Mutations in an antibody Fv modelled against PqqD

A glutamate on one strand of PqqD, the bacterial peptide chaperone of pyrroloquinoline quinone biosynthesis, lies at the centre of the site considered here. All structures and changes in binding are computed, not measured.

Target: MPMSEIADAAQPRLAKGVRLHSDSATGKSVLLFPEGIVELNETAHEILVRCDGRTVTEIVQALADDYDADQAAIAIDVRETLAGLEQRKLIDLT

Starting Fv: VH: QVQLLESGGKLVKPGGSLRLSCAASGFDLEYHGAIWIRQAPGKGLEWISYINASGTETIYADSLMGRFTISRDNAKNSLYLQMNSLRTEDTAVYYCARGTIEDSNFERIIEPTPHWGQGTLVTVSS VL: DIVMTQSPLSLPVTPGEPASISCRSSQSLLTESGINLLEWYLQKPGQSPQLLIYLASNRFSGVPDRFSGSGSGTDFTLKISRVEAEDAGVYYCMQVLDLRNTFGGGTKVEIK

The two are predicted to dock like this:
Amino acid sequence: MPMSEIADAAQPRLAKGVRLHSDSATGKSVLLFPEGIVELNETAHEILVRCDGRTVTEIVQALADDYDADQAAIAIDVRETLAGLEQRKLIDLT
Amino acid sequence: QVQLLESGGKLVKPGGSLRLSCAASGFDLEYHGAIWIRQAPGKGLEWISYINASGTETIYADSLMGRFTISRDNAKNSLYLQMNSLRTEDTAVYYCARGTIEDSNFERIIEPTPHWGQGTLVTVSS
Amino acid sequence: DIVMTQSPLSLPVTPGEPASISCRSSQSLLTESGINLLEWYLQKPGQSPQLLIYLASNRFSGVPDRFSGSGSGTDFTLKISRVEAEDAGVYYCMQVLDLRNTFGGGTKVEIK
């Protein structure tokens, strides 16, 4: 799904069989899927930990608030990351 | 079902050229890097080339001395290896496979490559 | 390039006995995420290589549980708890830390 087609009300969730795992000693995060891993950058990690039933708008707002950052810039990053993850079948957008 | 099928291997004289093809089916090659691996008769496996999913980055084994070119056509779900200035030591079975590493905007995807083609034999002999 | 060294080069085995194959890399394959980027393959006579183990210790789907991988950093081991006739072939380790994937020289397992 293109970045521009992700609805504000969409509720991203990890796809079936995909799990977020963090190494408590290093703070590094990975997605585990049946045949592989995704090493996550900090942006993707922060987005995914907020994929708990929240809408895209709610995720953007929470990140903007937590990082005291420009909401428009956060929205671009969130949508770009979610589009890439959905394209790779690592999340579902409902 | 996921399949990769190499073709184009044949007998070629030293100094000649040959183009190998690899047709993917059962998955979209455009989302994956791809590699060529070869195996000379009675020898081990040798990685020879990599191309990323978009085709913007290519890497070659130094042993090729710039004589081979990897390419892809994502619209045809296909991978290619152009081999020039062939030498007798290039005699091998050539395999294509999905790459094991792909970069993305969220970092790095690492997955095994369980799907190898059957291979295509290139023989370089006078 | 990362050099992968396998031993032994040849391993004759009686059916039902265990087998152990060593793979050593010239640099650590352990990522900051705690993941070892090593794979094991079996090439049976006349066939393409088939994946056995990924991420050093995970069995690929359909691989019998008599195969196990272990090790970390630079030293890795593939074990077969009880060798069967269909296990004959050449075993290769491959590193996937670098895009320039490199293989070990192979270990030929022969059934006596």

Binder residues carry HC (heavy chain) or LC (light chain), numbered sequentially along each chain; unprefixed residues belong to PqqD. Initially, HC CDR3 runs along the strand from Ile37 to Glu39 and reaches the helix bearing Arg88, while the LC lies near Lys28 and Glu35. Each step is compared with the working design, the best so far, and its mutations are discarded unless stated otherwise.

Step 1. Predicted engagement of the target by the HC Y31W, HC F106W, LC F60R variant wanes sharply. Originally, HC Tyr31 rests against Gln87, HC Phe106 sits among Val38, Gly84, Leu85 and Leu90, and LC Phe60 meets Glu35. The variant cannot be placed reliably, so crowding by the larger rings is only a possibility.

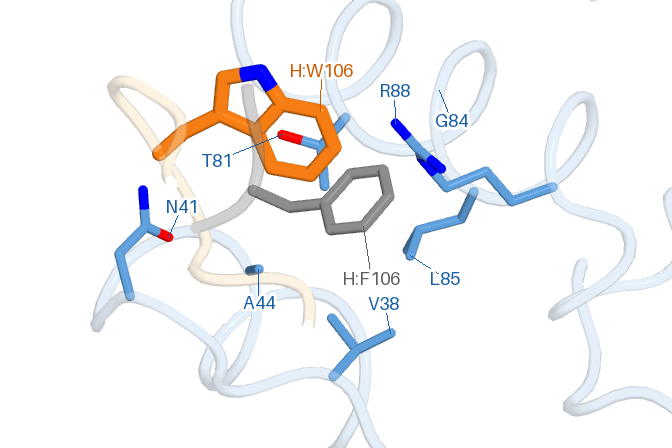
HC F106W near Val38, Gly84 and Leu85, with the old side chain gray, the new one orange and target residues blue. These views use one predicted model apiece and draw its polar contacts as dashes; the description keeps to bonds found in a majority of the models.

Step 2. Per the model, HC E102D with LC S33N probably lowers affinity. HC Glu102 only grazes Arg88, and LC Ser33, in CDR1, only skirts Asp23, Lys28, Val30 and Glu39. No dependable pose emerges, and such faint contacts do not explain the loss.

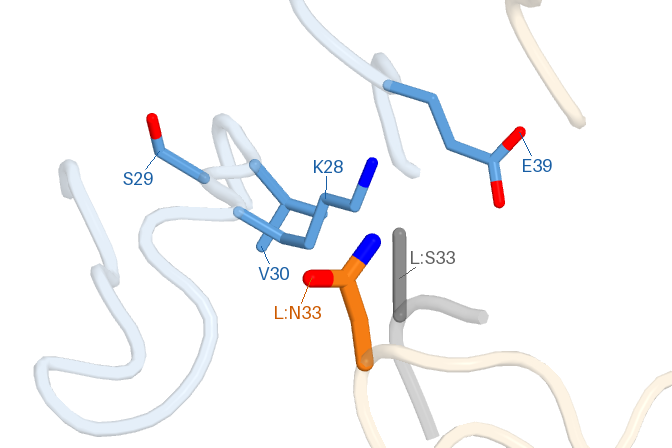
LC S33N beside Lys28, Val30 and Glu39.

Step 3. Applied to this binder, LC S33A with LC Y54F is predicted to be roughly neutral for binding. LC Ala33 settles against Val30. Framework residue LC Phe54 lacks the hydroxyl that bonded to the Pro34 backbone and leans on Glu35 instead. New packing may offset the lost hydrogen bond.

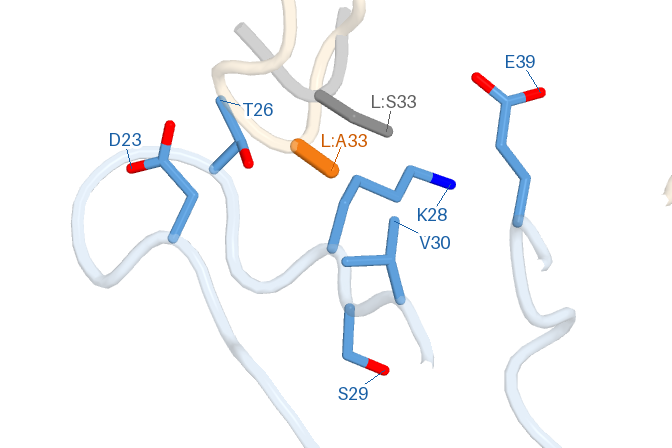
LC S33A beside Lys28, Val30 and Glu39.

Step 4. With HC Y31N, HC R108F and LC S33Q, affinity will probably decrease steeply. The mutations remove the CDR1 ring beside Gln87, replace a charged residue whose backbone pairs with Glu39, and lengthen LC residue 33. Without a trustworthy pose, the cause stays unresolved.

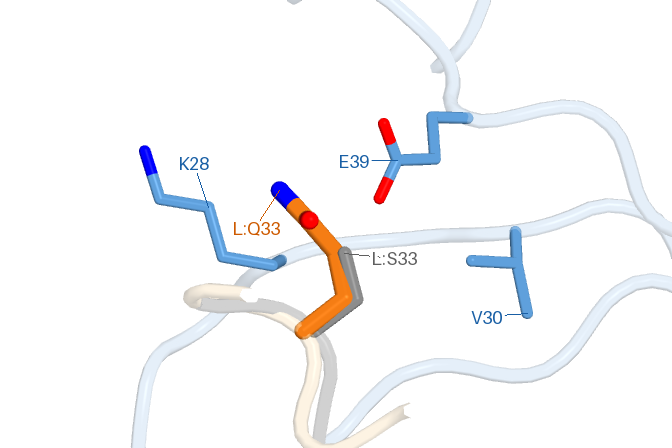
LC S33Q, overlaid on the earlier pose, near Lys28, Val30 and Glu39.

Step 5. Modelled engagement by the HC E102D, HC F106N, HC I110L variant falls markedly. The ring against Val38 and Leu85 is gone, and branching shifts at HC Ile110, which pairs with the Ile37 backbone and lies against Glu39. The new contacts are uncertain, and no mutation can be singled out.

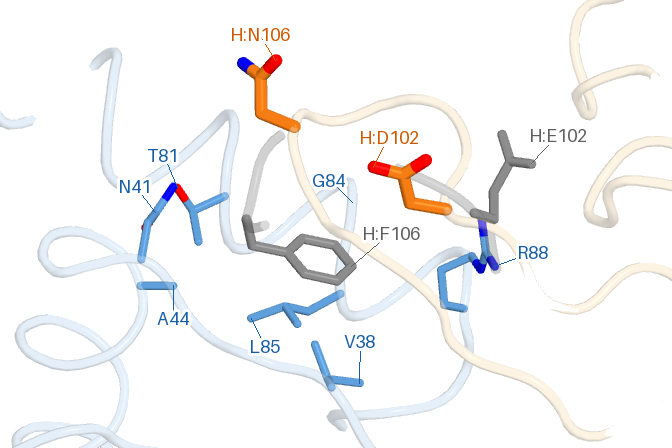
HC F106N and HC E102D, overlaid on the earlier pose, with Val38, Asn41, Leu85 and Arg88.

Step 6. Per the model, combining HC E102Q, HC R108Q and HC I109V probably lowers affinity greatly. Two CDR3 charges disappear, and HC Ile109, which touches Val38 and Arg88, loses a carbon. Either could unsettle the loop, but no reliable pose is available to tell.

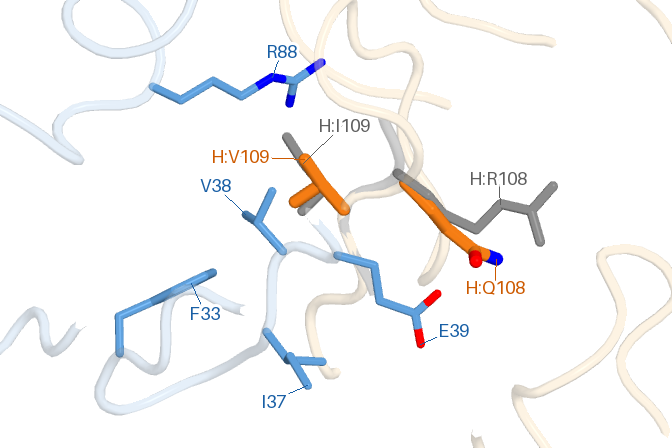
HC I109V and HC R108Q near Val38, Glu39 and Arg88.

Step 7. The pair HC Y31H and HC F106T is predicted to be highly detrimental to binding. Both side chains facing the Gly84 to Arg88 stretch of helix shrink. They may cover it less well, although the variant's placement is uncertain.

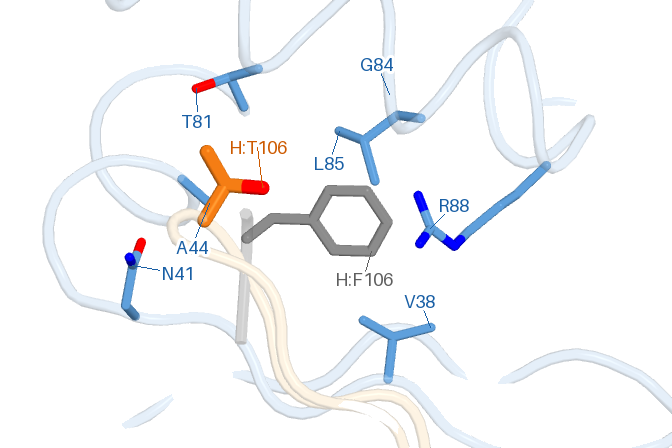
HC F106T near Val38, Thr81 and Leu85.

Step 8. With HC F106N, HC P112A and LC E32D, affinity will probably increase greatly, and all three enter the working design. HC Asn106 leaves the hydrophobic patch, hydrogen-bonds to Asn41 and Thr81, and touches Thr43, while HC Glu107 shifts onto Val38, Thr81 and Leu85. HC Ala112 has the backbone NH that proline lacks and pairs with the Glu35 backbone. LC Asp32 gives up the salt bridge to Lys28. The new hydrogen bonds plausibly outweigh that loss, but none is isolated, and HC F106N fared poorly with different partners in step 5.

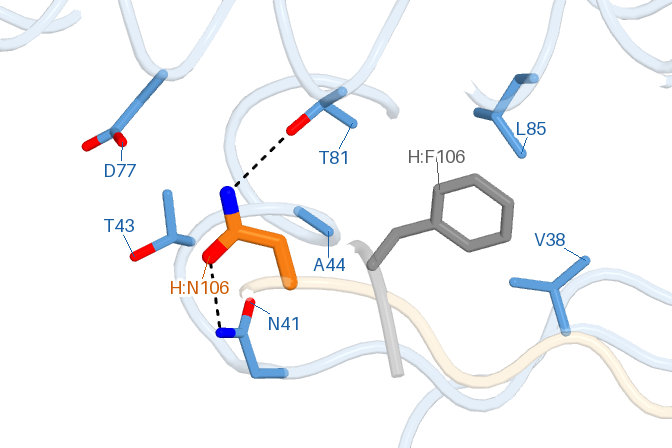
HC F106N among Asn41, Thr43 and Thr81.

Step 9. Predicted engagement by the HC E107D, HC R108D, HC I110T variant drops sharply. These residues follow the target strand, and no credible pose remains. Shortening HC Glu107, putting an acid near Glu39, or weakening the hydrophobic contact of HC Ile110 with Ile37 could each contribute.

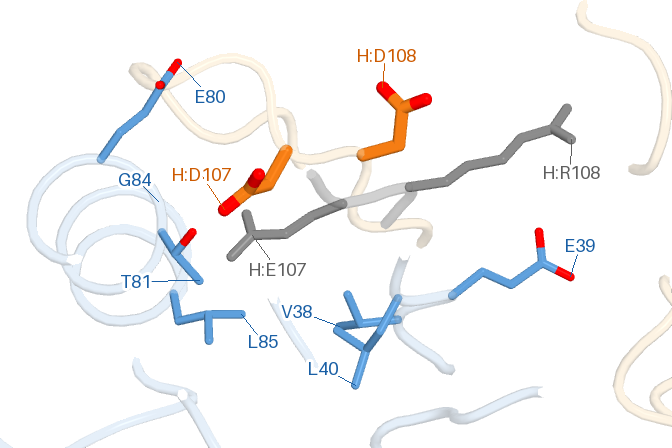
HC E107D and HC R108D, overlaid on the earlier pose, near Val38, Glu39 and Thr81.

Step 10. Per the model, HC H32N with HC N105S probably leaves affinity about the same. HC Ser105 reproduces the asparagine's hydrogen bonds to Asn41 and Glu80. HC Asn32 largely withdraws from Arg88, and LC Thr31 loses its bond to Glu39, at little apparent net cost.

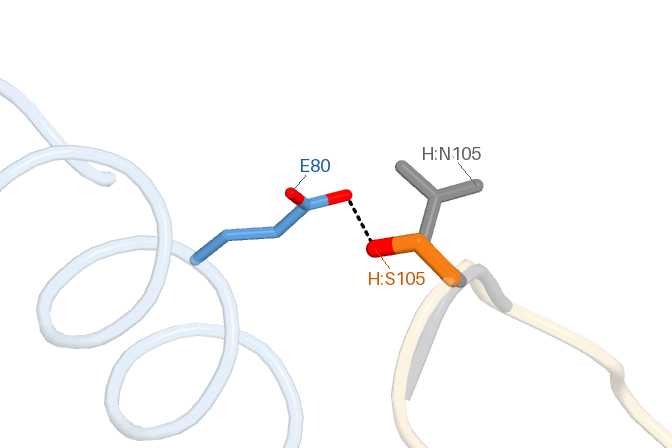
HC N105S beside Glu80.

Step 11. Applied to this binder, HC E107D with LC F60H is predicted to impair binding severely. HC Asp107 keeps Val38 but no longer reaches Thr81 or Leu85, and LC His60 scarcely meets Glu35. Contacts with Thr43 and Arg88 also lapse. Together with step 9, this suggests that glutamate's extra methylene matters, though neither step isolates it.

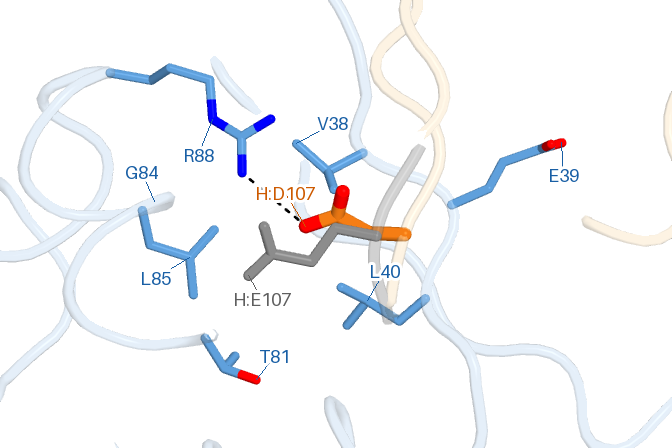
HC E107D near Val38, Thr81 and Leu85.

Step 12. With LC T31I and LC Y54F, affinity will probably decrease substantially. Both lose a hydroxyl and its hydrogen bond, to Glu39 and the Pro34 backbone respectively, and the salt bridge from HC Glu111 to Arg88 disappears. Since LC Y54F was tolerated in step 3, a hydrophobic isoleucine against charged Glu39 is the likelier cause, though the background differs.

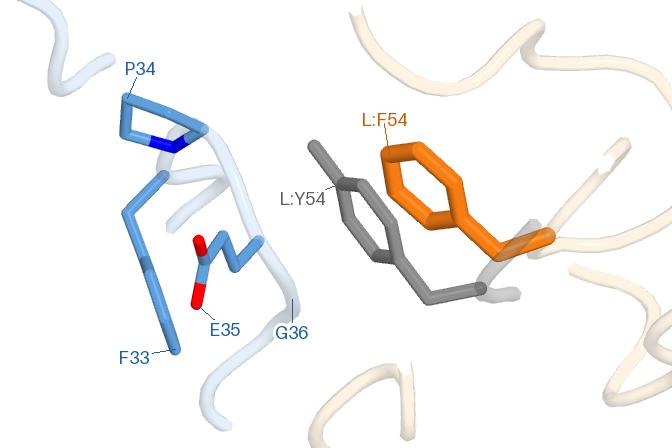
LC Y54F beside Pro34 and Glu35.

Step 13. Modelled engagement by the HC H32Y, LC T31S variant intensifies, and both mutations join the working design. HC Tyr32 lies against Arg88, as histidine did, while LC Ser31 keeps the Glu39 hydrogen bond with less bulk. The larger ring may suit the flat guanidinium group, but the contacts change too little to explain the gain.

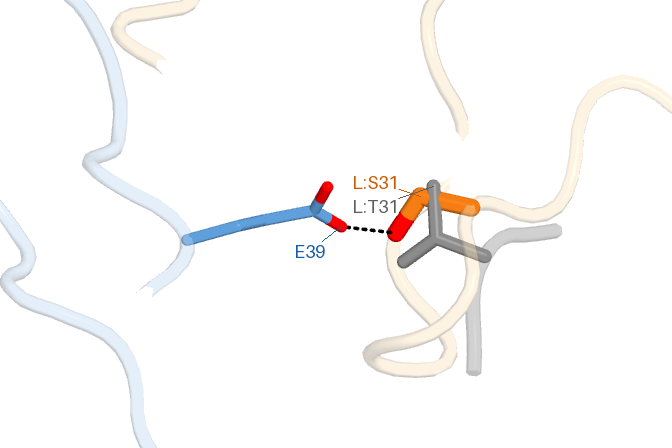
LC T31S beside Glu39.

Step 14. Per the model, HC Y31F with HC I110R probably lowers affinity. HC Phe31 preserves the tyrosine's contacts. HC Arg110 adds a salt bridge to Glu39, but LC Ser31 and LC Ser33 lose their side-chain hydrogen bonds to it. The arginine seems to displace better-placed partners.

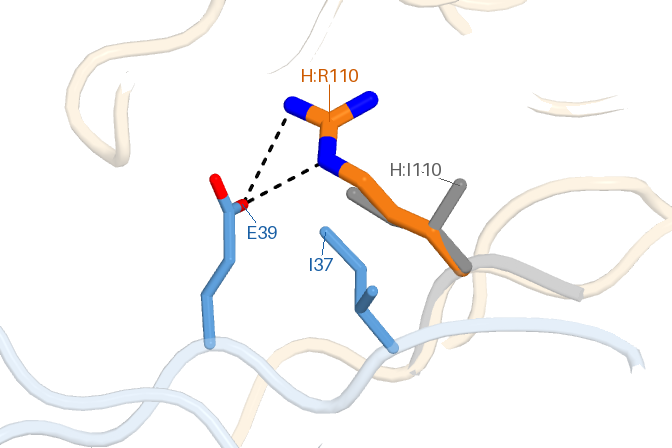
HC I110R beside Ile37 and Glu39.

Step 15. Together, HC Y31N, HC N105P and LC V96I are predicted to be about neutral for binding. HC Asn31 trades a backbone bond to Arg88 for a hydrogen bond to the Gln87 backbone. HC Pro105 loses the Glu80 hydrogen bond but still touches that residue and bonds to Asn41. LC residue 96, in CDR3, makes no lasting target contact in either form.

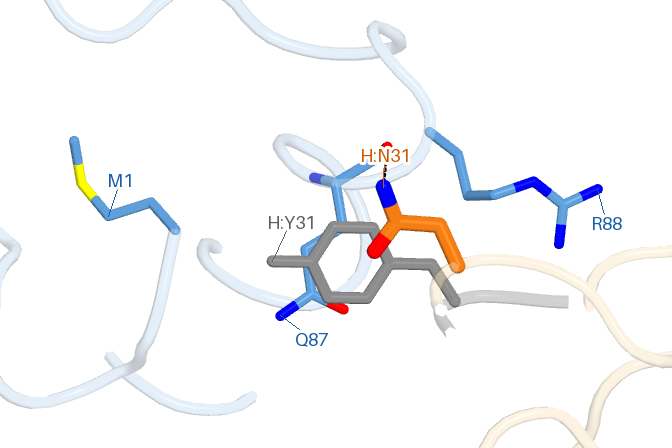
HC Y31N near Gln87 and Arg88.

Step 16. With HC N106L and LC S33T, affinity will probably decrease steeply. HC Leu106 turns toward Val38 and Leu85, as phenylalanine did, abandoning Thr43 and Thr81, and HC Asn105 loses its bonds to Asn41 and Glu80. LC Thr33 retains a hydrogen bond to Glu39. Disruption of the polar network around Asn41 is the likelier explanation, though the mutations are not separated.

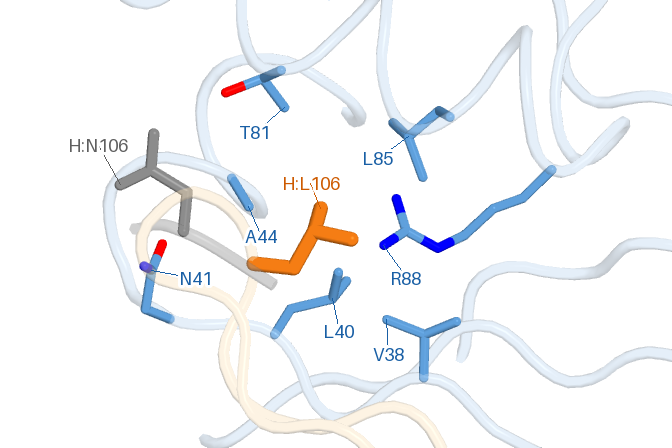
HC N106L near Val38, Asn41 and Leu85.

The best design overall comes from step 13 and carries HC H32Y, HC F106N, HC P112A, LC T31S and LC E32D. Its interface is modelled with confidence, and its predicted binding far exceeds that of the start.

Final Fv: VH: QVQLLESGGKLVKPGGSLRLSCAASGFDLEYYGAIWIRQAPGKGLEWISYINASGTETIYADSLMGRFTISRDNAKNSLYLQMNSLRTEDTAVYYCARGTIEDSNNERIIEATPHWGQGTLVTVSS VL: DIVMTQSPLSLPVTPGEPASISCRSSQSLLSDSGINLLEWYLQKPGQSPQLLIYLASNRFSGVPDRFSGSGSGTDFTLKISRVEAEDAGVYYCMQVLDLRNTFGGGTKVEIK

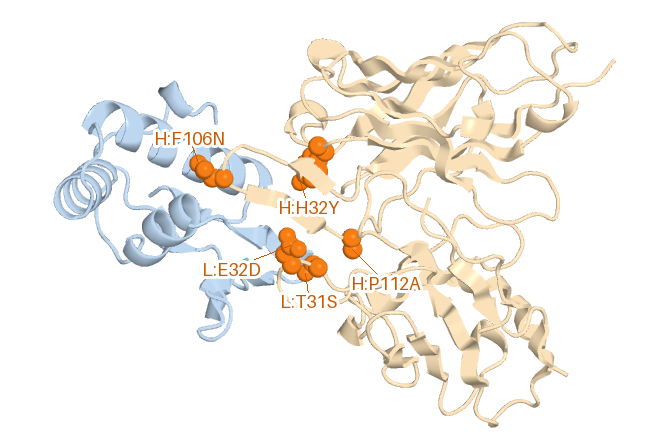
The final complex, with PqqD pale blue, the Fv pale orange and side chains differing from the start as orange spheres.

For this target, the predictions favor a CDR3 backbone that pairs with Glu35, Ile37, Glu39 and Asn41, through HC residues 112, 110, 108 and 106 respectively, with alanine rather than proline at HC 112. They favor asparagine at HC 106 for Asn41 and Thr81, a full-length glutamate at HC 107 across Val38 and Leu85, and isoleucines at HC 109 and 110 against the hydrophobic strand residues. Glu39 appears best served by small hydroxyl side chains at LC 31 and 33, and Arg88 by a ring at HC 32 and an acid at HC 111. HC 31 and 105 tolerate some variety. With the caveat that mutations were always combined, the predictions argue against aspartate at HC 107, a return to hydrophobic bulk at HC 106, and isoleucine at LC 31 or arginine at HC 110 beside Glu39.